# Shaping a minibinder against the DnaA C-terminal domain

The starting design is a 94-residue minibinder that lays its second and third helices against a bacterial protein containing the C-terminal domain of the chromosomal replication initiator DnaA. All structures and binding effects here are computed, not measured in a laboratory.

Target: MSIDQVLSAVSEHTGVSVDRIIGKRRDQATAEARRIAMYMLREDAHLTSTRVGQAIGGKDHSTVLYAQKRFEQLMEIDSSKRDHLAAIRNILTRSRRVPTQAH

Starting design: MTEREKKLVEIEEALDKMEEYLEKAKKAQKEGDAFGVGYYQEHFSNNMEYADDLINEIRKADENEGEALKKRLEKLVDRMFKLIDEFIEEKKKQ

Modelled complex:
């Protein structure tokens, strides 16, 4: 699973462009999409916090770790966070190569 | 005003906003308002990330001042994490 695949899936679900996700815009929707991307690059792509920070506009590794813990906490109090994550994971499944061999 | 002075003002404003949103999250928690807790936590995070970006720029020029600002930011972050952990435990009892 690549960085580009995760960023594209988050972008599709949130409606926030990849350029904005990796950029510096501070509006609420862009910031949240960026945090989801940071979480998924850690959890689904298994990147180090340093590597994730490099991929997302040069963020410090501590910001990445904070975003990860924040998202874990929010999933405990807001089930919609789990729903968003599941939806993005479904997009990732659709975008990955699937062998044409059946069966 | 110099570029450095502008950054310091913006850092202080963002830290003040973090404190403000932390207090609002505390009030929402006491009222059992999960939407409010999440809302204020999100705004807290917006200000934290902005402050952190600027603090890291200050660290490049003056490591000691940057570290002091980073410690202030980290104390606020720890307080918010502890608040949310408490809210999670309260929610599990319901």
């Amino acid at each position: 699973m690549s960085i580009d695949q995760v960023l594209s899936a988050v972008s599709e679900h949130t409606g926030v462009s990849v350029d904005r996700i990796i950029g510096k815009r501070r509006d609420q929707a862009t910031a949240e999409a960026r945090r989801i991307a940071m979480y998924m690059l850690r959890e689904d792509a298994h990147l180090t916090s340093t590597r994730v920070g490099q991929a997302i506009g040069g963020k410090d590794h501590s910001t990445v770790l904070y975003a990860q813990k924040r998202f874990e906490q929010l999933m405990e109090i807001d089930s919609s966070k789990r729903d968003h994550l599941a939806a993005i994971r479904n997009i990732l499944t659709r975008s990955r190569r699937v062998p044409t061999q059946a069966h | 005003m110099t570029e450095r002075e502008k950054k310091l003002v913006e850092i202080e404003e963002a830290l003040d906003k973090m404190e403000e949103y932390l207090e609002k999250a505390k009030k929402a928690q006491k009222e059992g308002d999960a939407f409010g807790v999440g809302y204020y936590q999100e705004h807290f995070s917006n200000n934290m990330e902005y402050a952190d970006d600027l603090i890291n720029e200050i660290r490049k020029a003056d490591e000691n001042e940057g570290e002091a600002l980073k410690k202030r930011l980290e104390k606020l972050v720890d307080r918010m994490f502890k608040l949310i952990d408490e809210f999670i435990e309260e929610k599990k009892k319901q």

Binder helix 2 presents mostly polar and acidic side chains to target Arg26, Arg35, Lys59, Thr63 and Arg70. Helix 3 runs along the target from Asp60 past Tyr66 to Ile77.

Each step mutates the reference, the best design so far, and is judged against it. Mutated residues always belong to the binder, and their contact partners to the target.

## The charged contacts

Problem 1. Binder Asp53 and Lys70 form salt bridges with target Lys59 and Asp60 respectively, while Phe44 has no regular partner. What do leucine in place of Phe44, lysine in place of Asp53 and histidine in place of Lys70 do to predicted affinity?

Solution. They lower it sharply in the prediction, and no reliable pose emerges. Disrupting both salt bridges is a plausible cause.

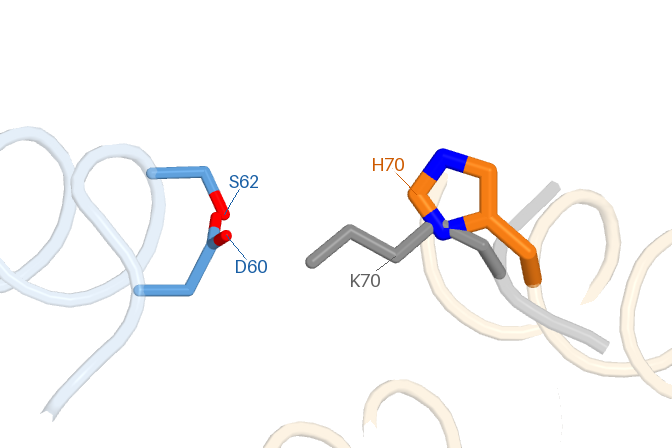
Histidine (orange) in place of Lys70 (gray), laid onto the earlier pose beside target Asp60 and Ser62 (blue). In every panel, a dashed line is a polar contact in that particular model; a bond that most other predictions lack is treated as absent in the text.

Problem 2. Asn46 hydrogen-bonds to target Arg35, and Lys92 grazes Glu76. Would leucine in place of each be an upgrade?

Solution. No, a large predicted downgrade. Leu46 only brushes Arg26 and Ala31, the pose shifts, and binder Glu49 loses its bridge to Arg35. Position 46 probably needs a polar group.

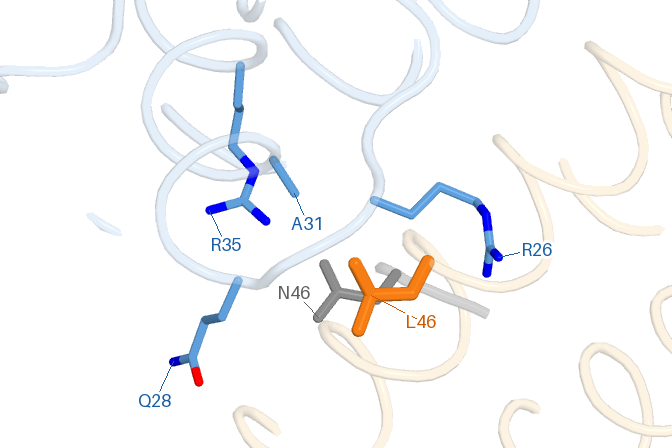
Leucine in place of Asn46, near target Arg26, Ala31 and Arg35.

Problem 3. Glu42 and Ser45 hydrogen-bond to target Gln28 and Arg70 respectively, and Ile88 rests on Gln73 and Glu76. Would aspartate in place of Glu42, lysine in place of Ser45 and arginine in place of Ile88 destabilise the complex?

Solution. Yes, severe destabilisation is predicted, and the binder's placement becomes uncertain. Lys45 may be repelled by nearby target arginines.

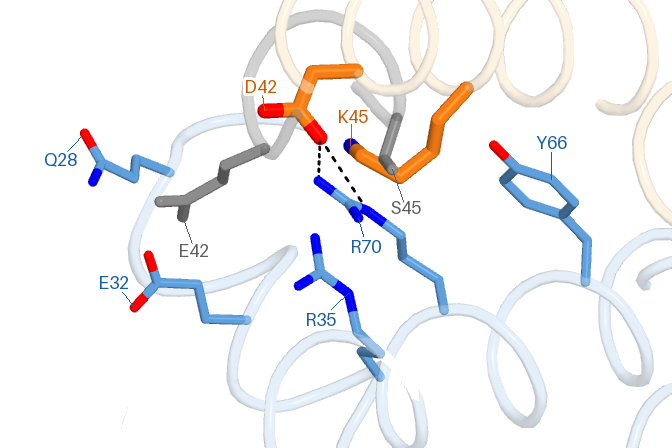
Lysine in place of Ser45 and aspartate in place of Glu42, with target Gln28, Arg35 and Arg70.

## Along binder helix 3

Problem 4. Asp85 hydrogen-bonds to target Gln73, Phe87 leans on Ile77, and Ile88 on Gln73 and Glu76. How does affinity respond to asparagine in place of Asp85, methionine in place of Phe87 and leucine in place of Ile88?

Solution. Predicted affinity rises, and all three mutations enter the reference. Asn85 bonds to Lys69, Met87 skims Gln73, and Leu88 sits against Glu76. The pose shifts, letting binder Glu42 escape the like-charged Glu32 and pair with target Arg35 and Arg70, which may explain the gain.

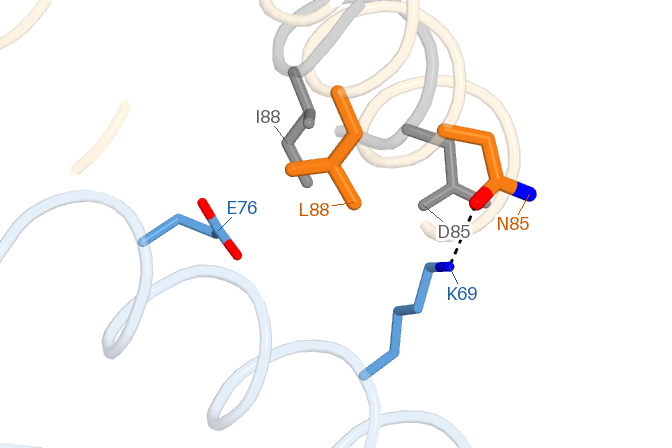
Leucine in place of Ile88 and asparagine in place of Asp85 by target Lys69 and Glu76, with the old binder laid onto the new pose.

Problem 5. Gly38 grazes target Arg70, Val77 contacts Ser62 and Tyr66, and Phe81 covers Leu65 and Lys69. Suppose tyrosines go in place of Gly38 and Val77, and glutamine in place of Phe81. Is that an upgrade?

Solution. No, a predicted downgrade. Tyr38 reaches Leu74, Tyr77 meets Tyr66, and Gln81 bonds to Gln73. However, the pose shifts, perhaps pushed by the added rings, and binder Phe44 and Met48 lose some packing.

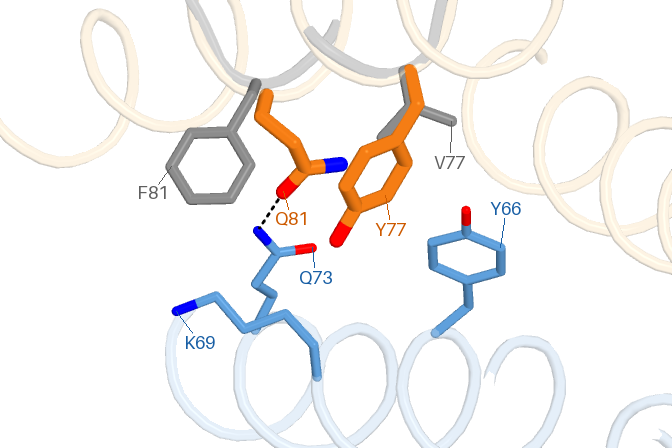
Tyrosine in place of Val77 and glutamine in place of Phe81 by target Tyr66 and Gln73, with the old binder laid onto the new pose.

Problem 6. Binder Lys70 pairs with target Asp60, while Glu74 holds a like charge near that aspartate. Would you expect arginines in place of Lys70 and Glu74 to destabilise the complex?

Solution. No, it is predicted to be stabilised, and both mutations join the reference. Each arginine bridges to Asp60. Turning repulsion into attraction at position 74 probably helps, though neither mutation is tested alone.

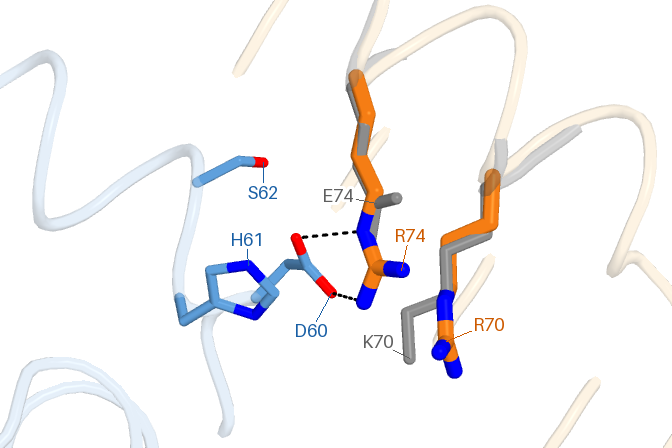
Arginines in place of Lys70 and Glu74, with target Asp60, His61 and Ser62.

## The central patch and the target's loops

Problem 7. Glu57 pairs with target Lys24, Ile84 nestles among Tyr66, Lys69, Arg70 and Gln73, and Met87 skims Gln73. What do tryptophan in place of Glu57, glycine in place of Ile84 and threonine in place of Met87 do to affinity?

Solution. They lower predicted affinity. Trp57 and Thr87 find no lasting partner, and Gly84 scarcely reaches Gln73. The lost salt bridge and packing could both contribute.

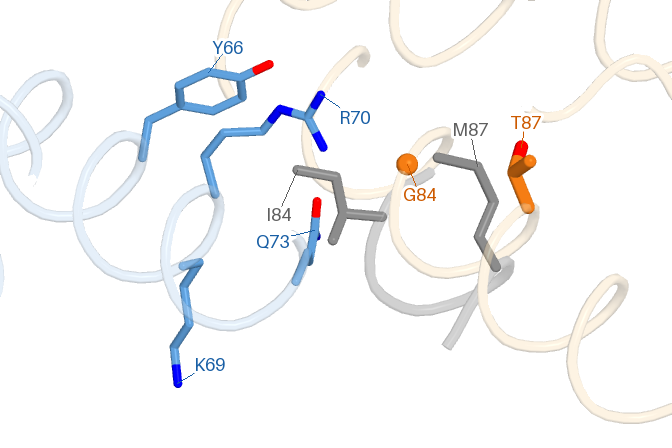
Glycine in place of Ile84 and threonine in place of Met87, with target Tyr66 and Gln73.

Problem 8. Gln41 hydrogen-bonds to target Arg70 and Gln73, Asp52 bonds to Thr63 and the Asp60 backbone, and Ile84 fills the patch beside Tyr66. Would leucine in place of Gln41, glutamate in place of Asp52 and valine in place of Ile84 upgrade binding?

Solution. No, the prediction is a steep downgrade, without a dependable pose. Glutamate keeps the charge but may be too long for aspartate's hydrogen bonds.

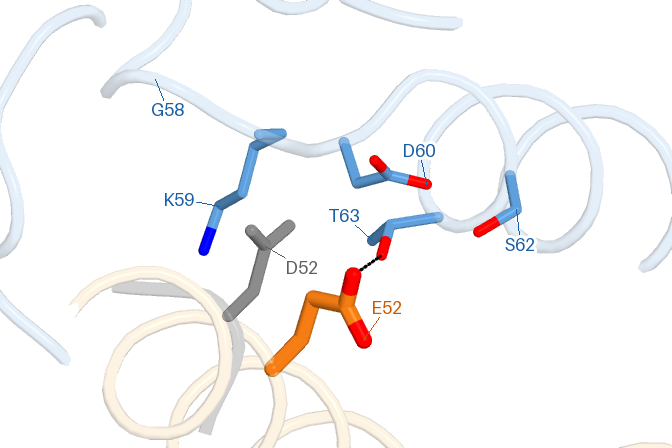
Glutamate in place of Asp52, with target Lys59, Asp60 and Thr63.

Problem 9. Asn46 hydrogen-bonds to target Arg26, while Glu49 pairs with Arg34 and Asp53 with Lys59. Would glutamine in place of Asn46, valine in place of Glu49 and arginine in place of Asp53 destabilise the complex?

Solution. Yes, the modelled complex is much less stable. Gln46 and Val49 make only glancing contact, and Arg53 lies against Lys24. This basic surface probably needs the lost polar and acidic partners.

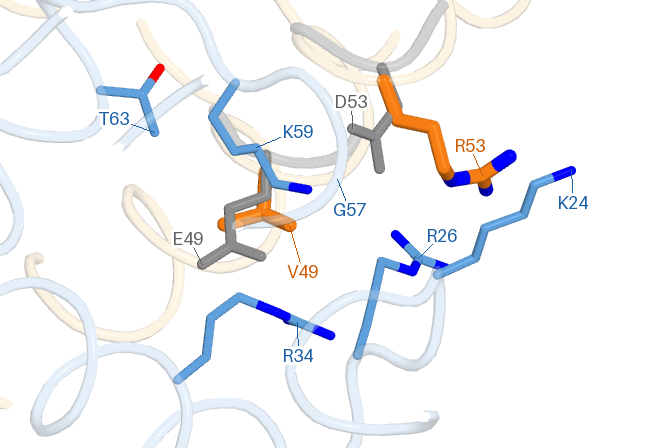
Arginine in place of Asp53 and valine in place of Glu49, with target Lys24, Arg34 and Lys59.

Problem 10. Gln41 bonds to target Arg70 and Gln73, and Asp52 to Thr63 and the Asp60 backbone. What does serine in place of each do to affinity?

Solution. Predicted affinity falls greatly, and the binder adopts a different pose. Ser41 still bonds to target Arg70 and Ser52 to Thr63, but serine seems too short to hold the other partners as well.

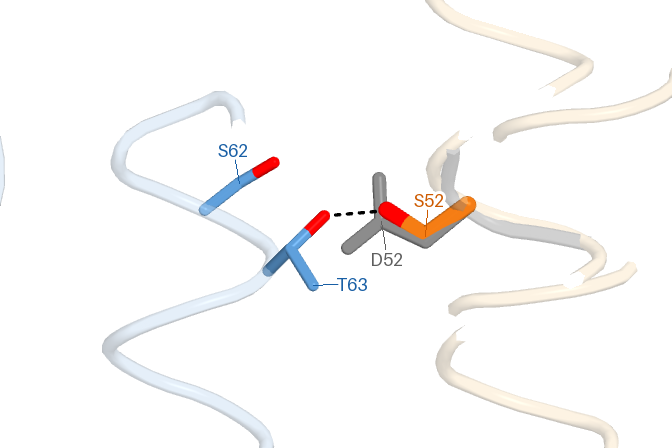
Serine in place of Asp52 by target Ser62 and Thr63, with the old binder laid onto the new pose.

## Around target Tyr66

Problem 11. Phe81 covers target Leu65 and Lys69, and Lys91 bonds to the Glu76 backbone. Would asparagine in place of Phe81 and leucine in place of Lys91 be an upgrade?

Solution. No, more of a wash in the prediction. Asn81 contacts Tyr66 and Lys69, and Leu91 brushes Glu76 and Ile77. A new hydrogen bond from binder Ser45 to Tyr66 may offset the losses.

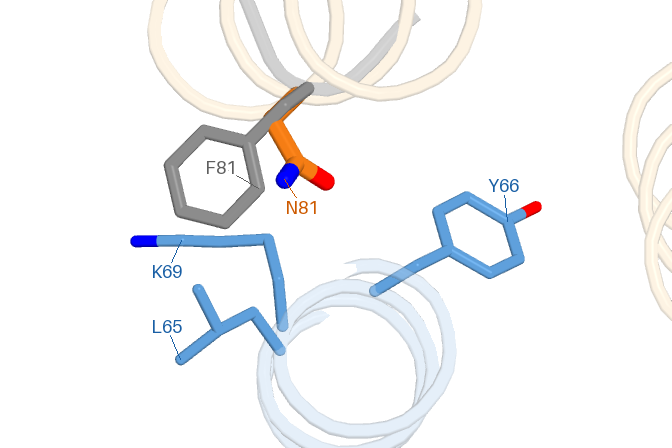
Asparagine in place of Phe81, with target Leu65, Tyr66 and Lys69.

Problem 12. Ser45 grazes target Arg35 and Tyr66, Glu57 pairs with Lys24, and Phe81 rests on Leu65 and Lys69. Would you expect leucine in place of Ser45 and tyrosines in place of Glu57 and Phe81 to destabilise the complex?

Solution. Yes, strong destabilisation is predicted. Leu45 packs widely and Tyr81 bonds to the Leu65 backbone, but Tyr57 gives up Lys24 and binder Asn46 loses its bonds to Arg26. Extra packing apparently cannot repay these polar losses.

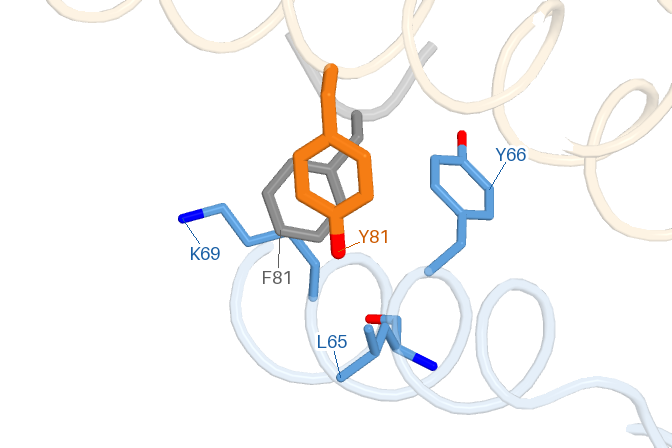
Tyrosine in place of Phe81, with target Leu65, Tyr66 and Lys69.

Problem 13. Gln41 bonds to target Arg70 and Gln73, and Phe44 lies against Tyr66. What does methionine in place of each do to affinity?

Solution. Nothing meaningful: predicted affinity holds steady, and the reference stays. Met41 lies along target Arg70, while Met44 hardly reaches Tyr66. The hydrogen bonds at position 41 appear dispensable when a long, flexible side chain preserves packing.

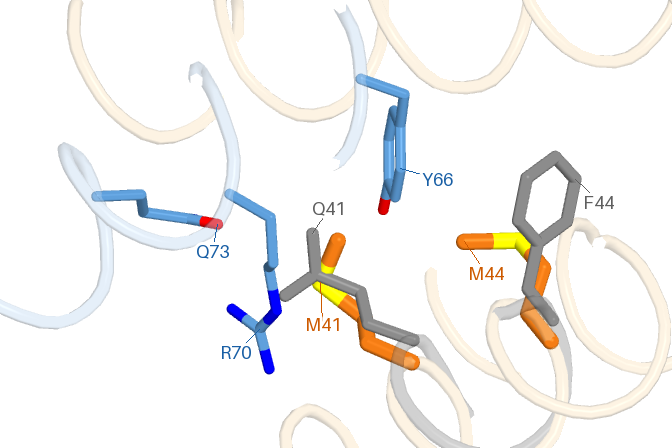
Methionines in place of Gln41 and Phe44, with target Tyr66, Arg70 and Gln73.

Problem 14. Binder Arg59 has no regular partner, Val77 contacts target Ser62 and Tyr66, and Met87 skims Gln73. Would tyrosine in place of Arg59, isoleucine in place of Val77 and phenylalanine in place of Met87 upgrade binding?

Solution. No, predicted binding is about even. Tyr59 stays unengaged, Ile77 keeps valine's partners, and Phe87 settles on Gln73 and target Ile77. Contacts lost by binder Asn85, Leu88 and Lys91 may cancel that gain.

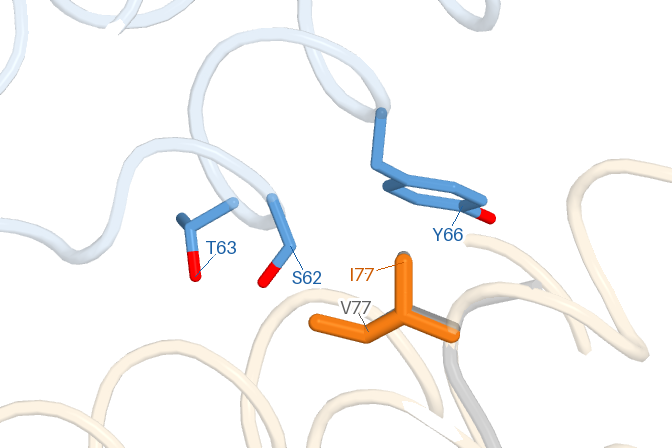
Isoleucine in place of Val77, with target Ser62, Thr63 and Tyr66.

Problem 15. Asp52 bonds to target Thr63 and the Asp60 backbone, and Ile84 touches Tyr66, Lys69, Arg70 and Gln73. Would tryptophan in place of Asp52 and leucine in place of Ile84 destabilise the complex?

Solution. Yes, by a large predicted margin. Trp52 rests on Asp60 without hydrogen bonds, Leu84 retains only Tyr66 and Lys69, and binder Asn46 loses Arg26. A bulky ring probably suits aspartate's polar site poorly, though leucine may share the blame.

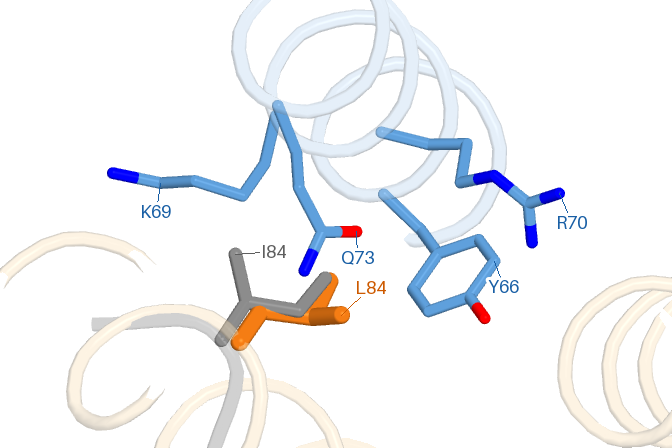
Leucine in place of Ile84, with target Tyr66, Lys69, Arg70 and Gln73.

## The polar rim

Problem 16. Glu42 bridges target Arg35 and Arg70, and Phe81 covers Leu65 and Lys69. How do glutamine in place of Glu42 and leucine in place of Phe81 affect affinity?

Solution. Computed affinity hardly moves. Gln42 disengages, and Leu81 meets Tyr66 and Lys69. A new salt bridge from binder Glu49 to Lys59 may compensate.

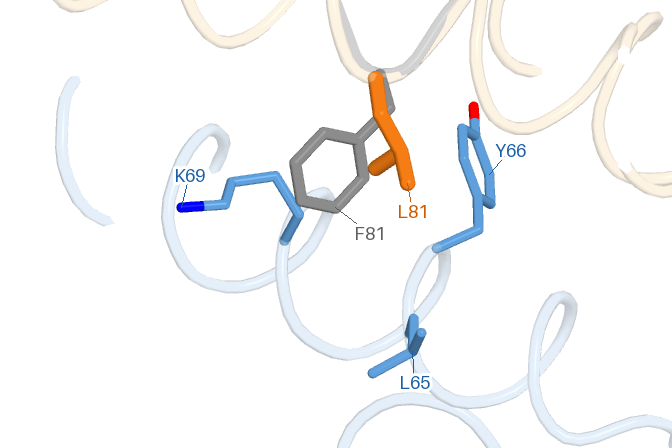
Leucine in place of Phe81, with target Leu65, Tyr66 and Lys69.

Problem 17. Glu42 pairs with target Arg35 and Arg70, while Asn46 and Tyr50 both contact Arg26. Suppose leucine goes in place of Glu42, aspartate in place of Asn46 and lysine in place of Tyr50. Is that an upgrade?

Solution. No, a predicted wash. Leu42 has no lasting partner, and Lys50 brings positive charge near Arg26. A salt bridge from Asp46 to that arginine may balance these costs.

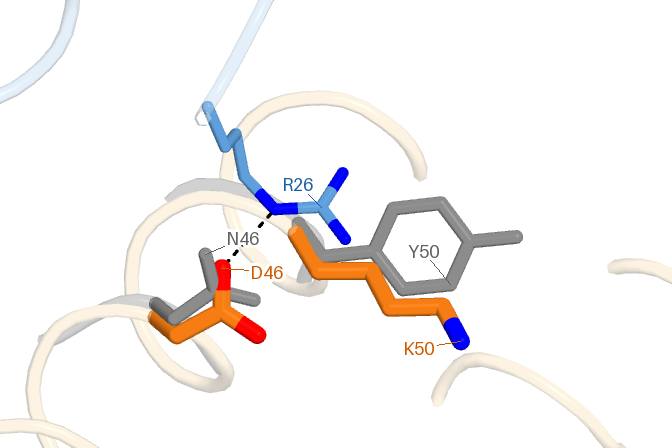
Aspartate in place of Asn46 and lysine in place of Tyr50, with target Arg26.

Problem 18. Binder Arg74 pairs with target Asp60, and Lys91 bonds to the Glu76 backbone. Would asparagine in place of Arg74 and glutamate in place of Lys91 destabilise the complex?

Solution. Yes, destabilisation is predicted. Asn74 bonds to Ser62 instead, and Glu91 disengages. Since step 11 tolerates losing Lys91, the missing Asp60 bridge is the likelier cause, although target Glu76 could also repel Glu91.

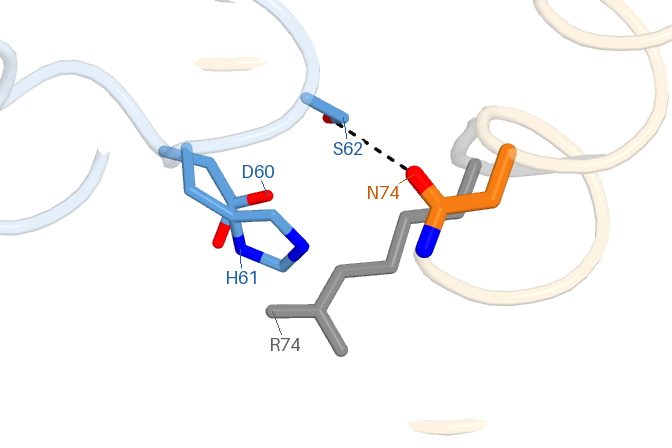
Asparagine in place of Arg74, with target Asp60, His61 and Ser62.

Problem 19. Asn46 bonds to the side chain and backbone of target Arg26, and Asn85 to Lys69. What do serine in place of Asn46 and aspartate in place of Asn85 do to affinity?

Solution. Predicted affinity stays level. Ser46 keeps the side-chain bond to Arg26, and Asp85 forms a salt bridge with Lys69, so both partners seem adequately served.

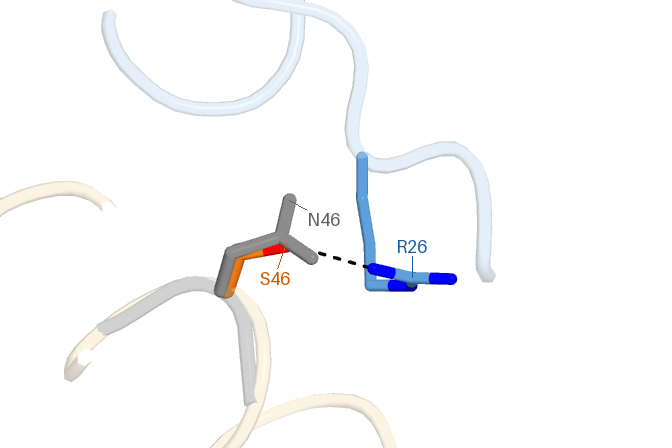
Serine in place of Asn46, with target Arg26.

## The whole interface

The best design is the reference from step 6, predicted to bind far better than the start. It carries arginines in place of Lys70 and Glu74, asparagine in place of Asp85, methionine in place of Phe87 and leucine in place of Ile88.

Final design: MTEREKKLVEIEEALDKMEEYLEKAKKAQKEGDAFGVGYYQEHFSNNMEYADDLINEIRKADENEGEALRKRLRKLVDRMFKLINEMLEEKKKQ

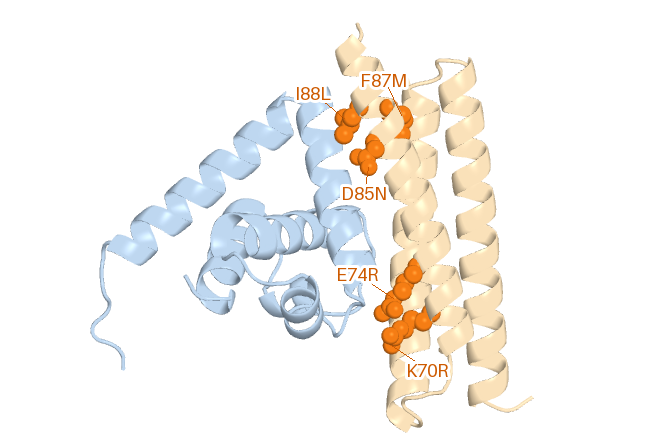
The final complex, with the target pale blue, the binder pale orange and side chains that differ from the start as orange spheres.

Because every step combines mutations, lessons about single positions are inferences. On binder helix 2, the predictions favor acids at 49, 53 and 57, facing target Arg34, Lys59 and Lys24, and a short polar residue at 46 for Arg26. They favor aspartate at 52, bonded to Thr63 and the Asp60 backbone: every variant replacing it fares far worse.

On helix 3, they favor arginines at 70 and 74 around target Asp60, valine or isoleucine at 77, and isoleucine at 84. Those last two positions join binder Met48 and Met80 around target Tyr66. Binder positions 41, 42, 81, 85, 87 and 91 each accept some alternatives.

The predictions argue against positive charge at binder 45 or 53, added bulk at 45 or 52, and trading the salt bridges to the target's loops for hydrophobic side chains.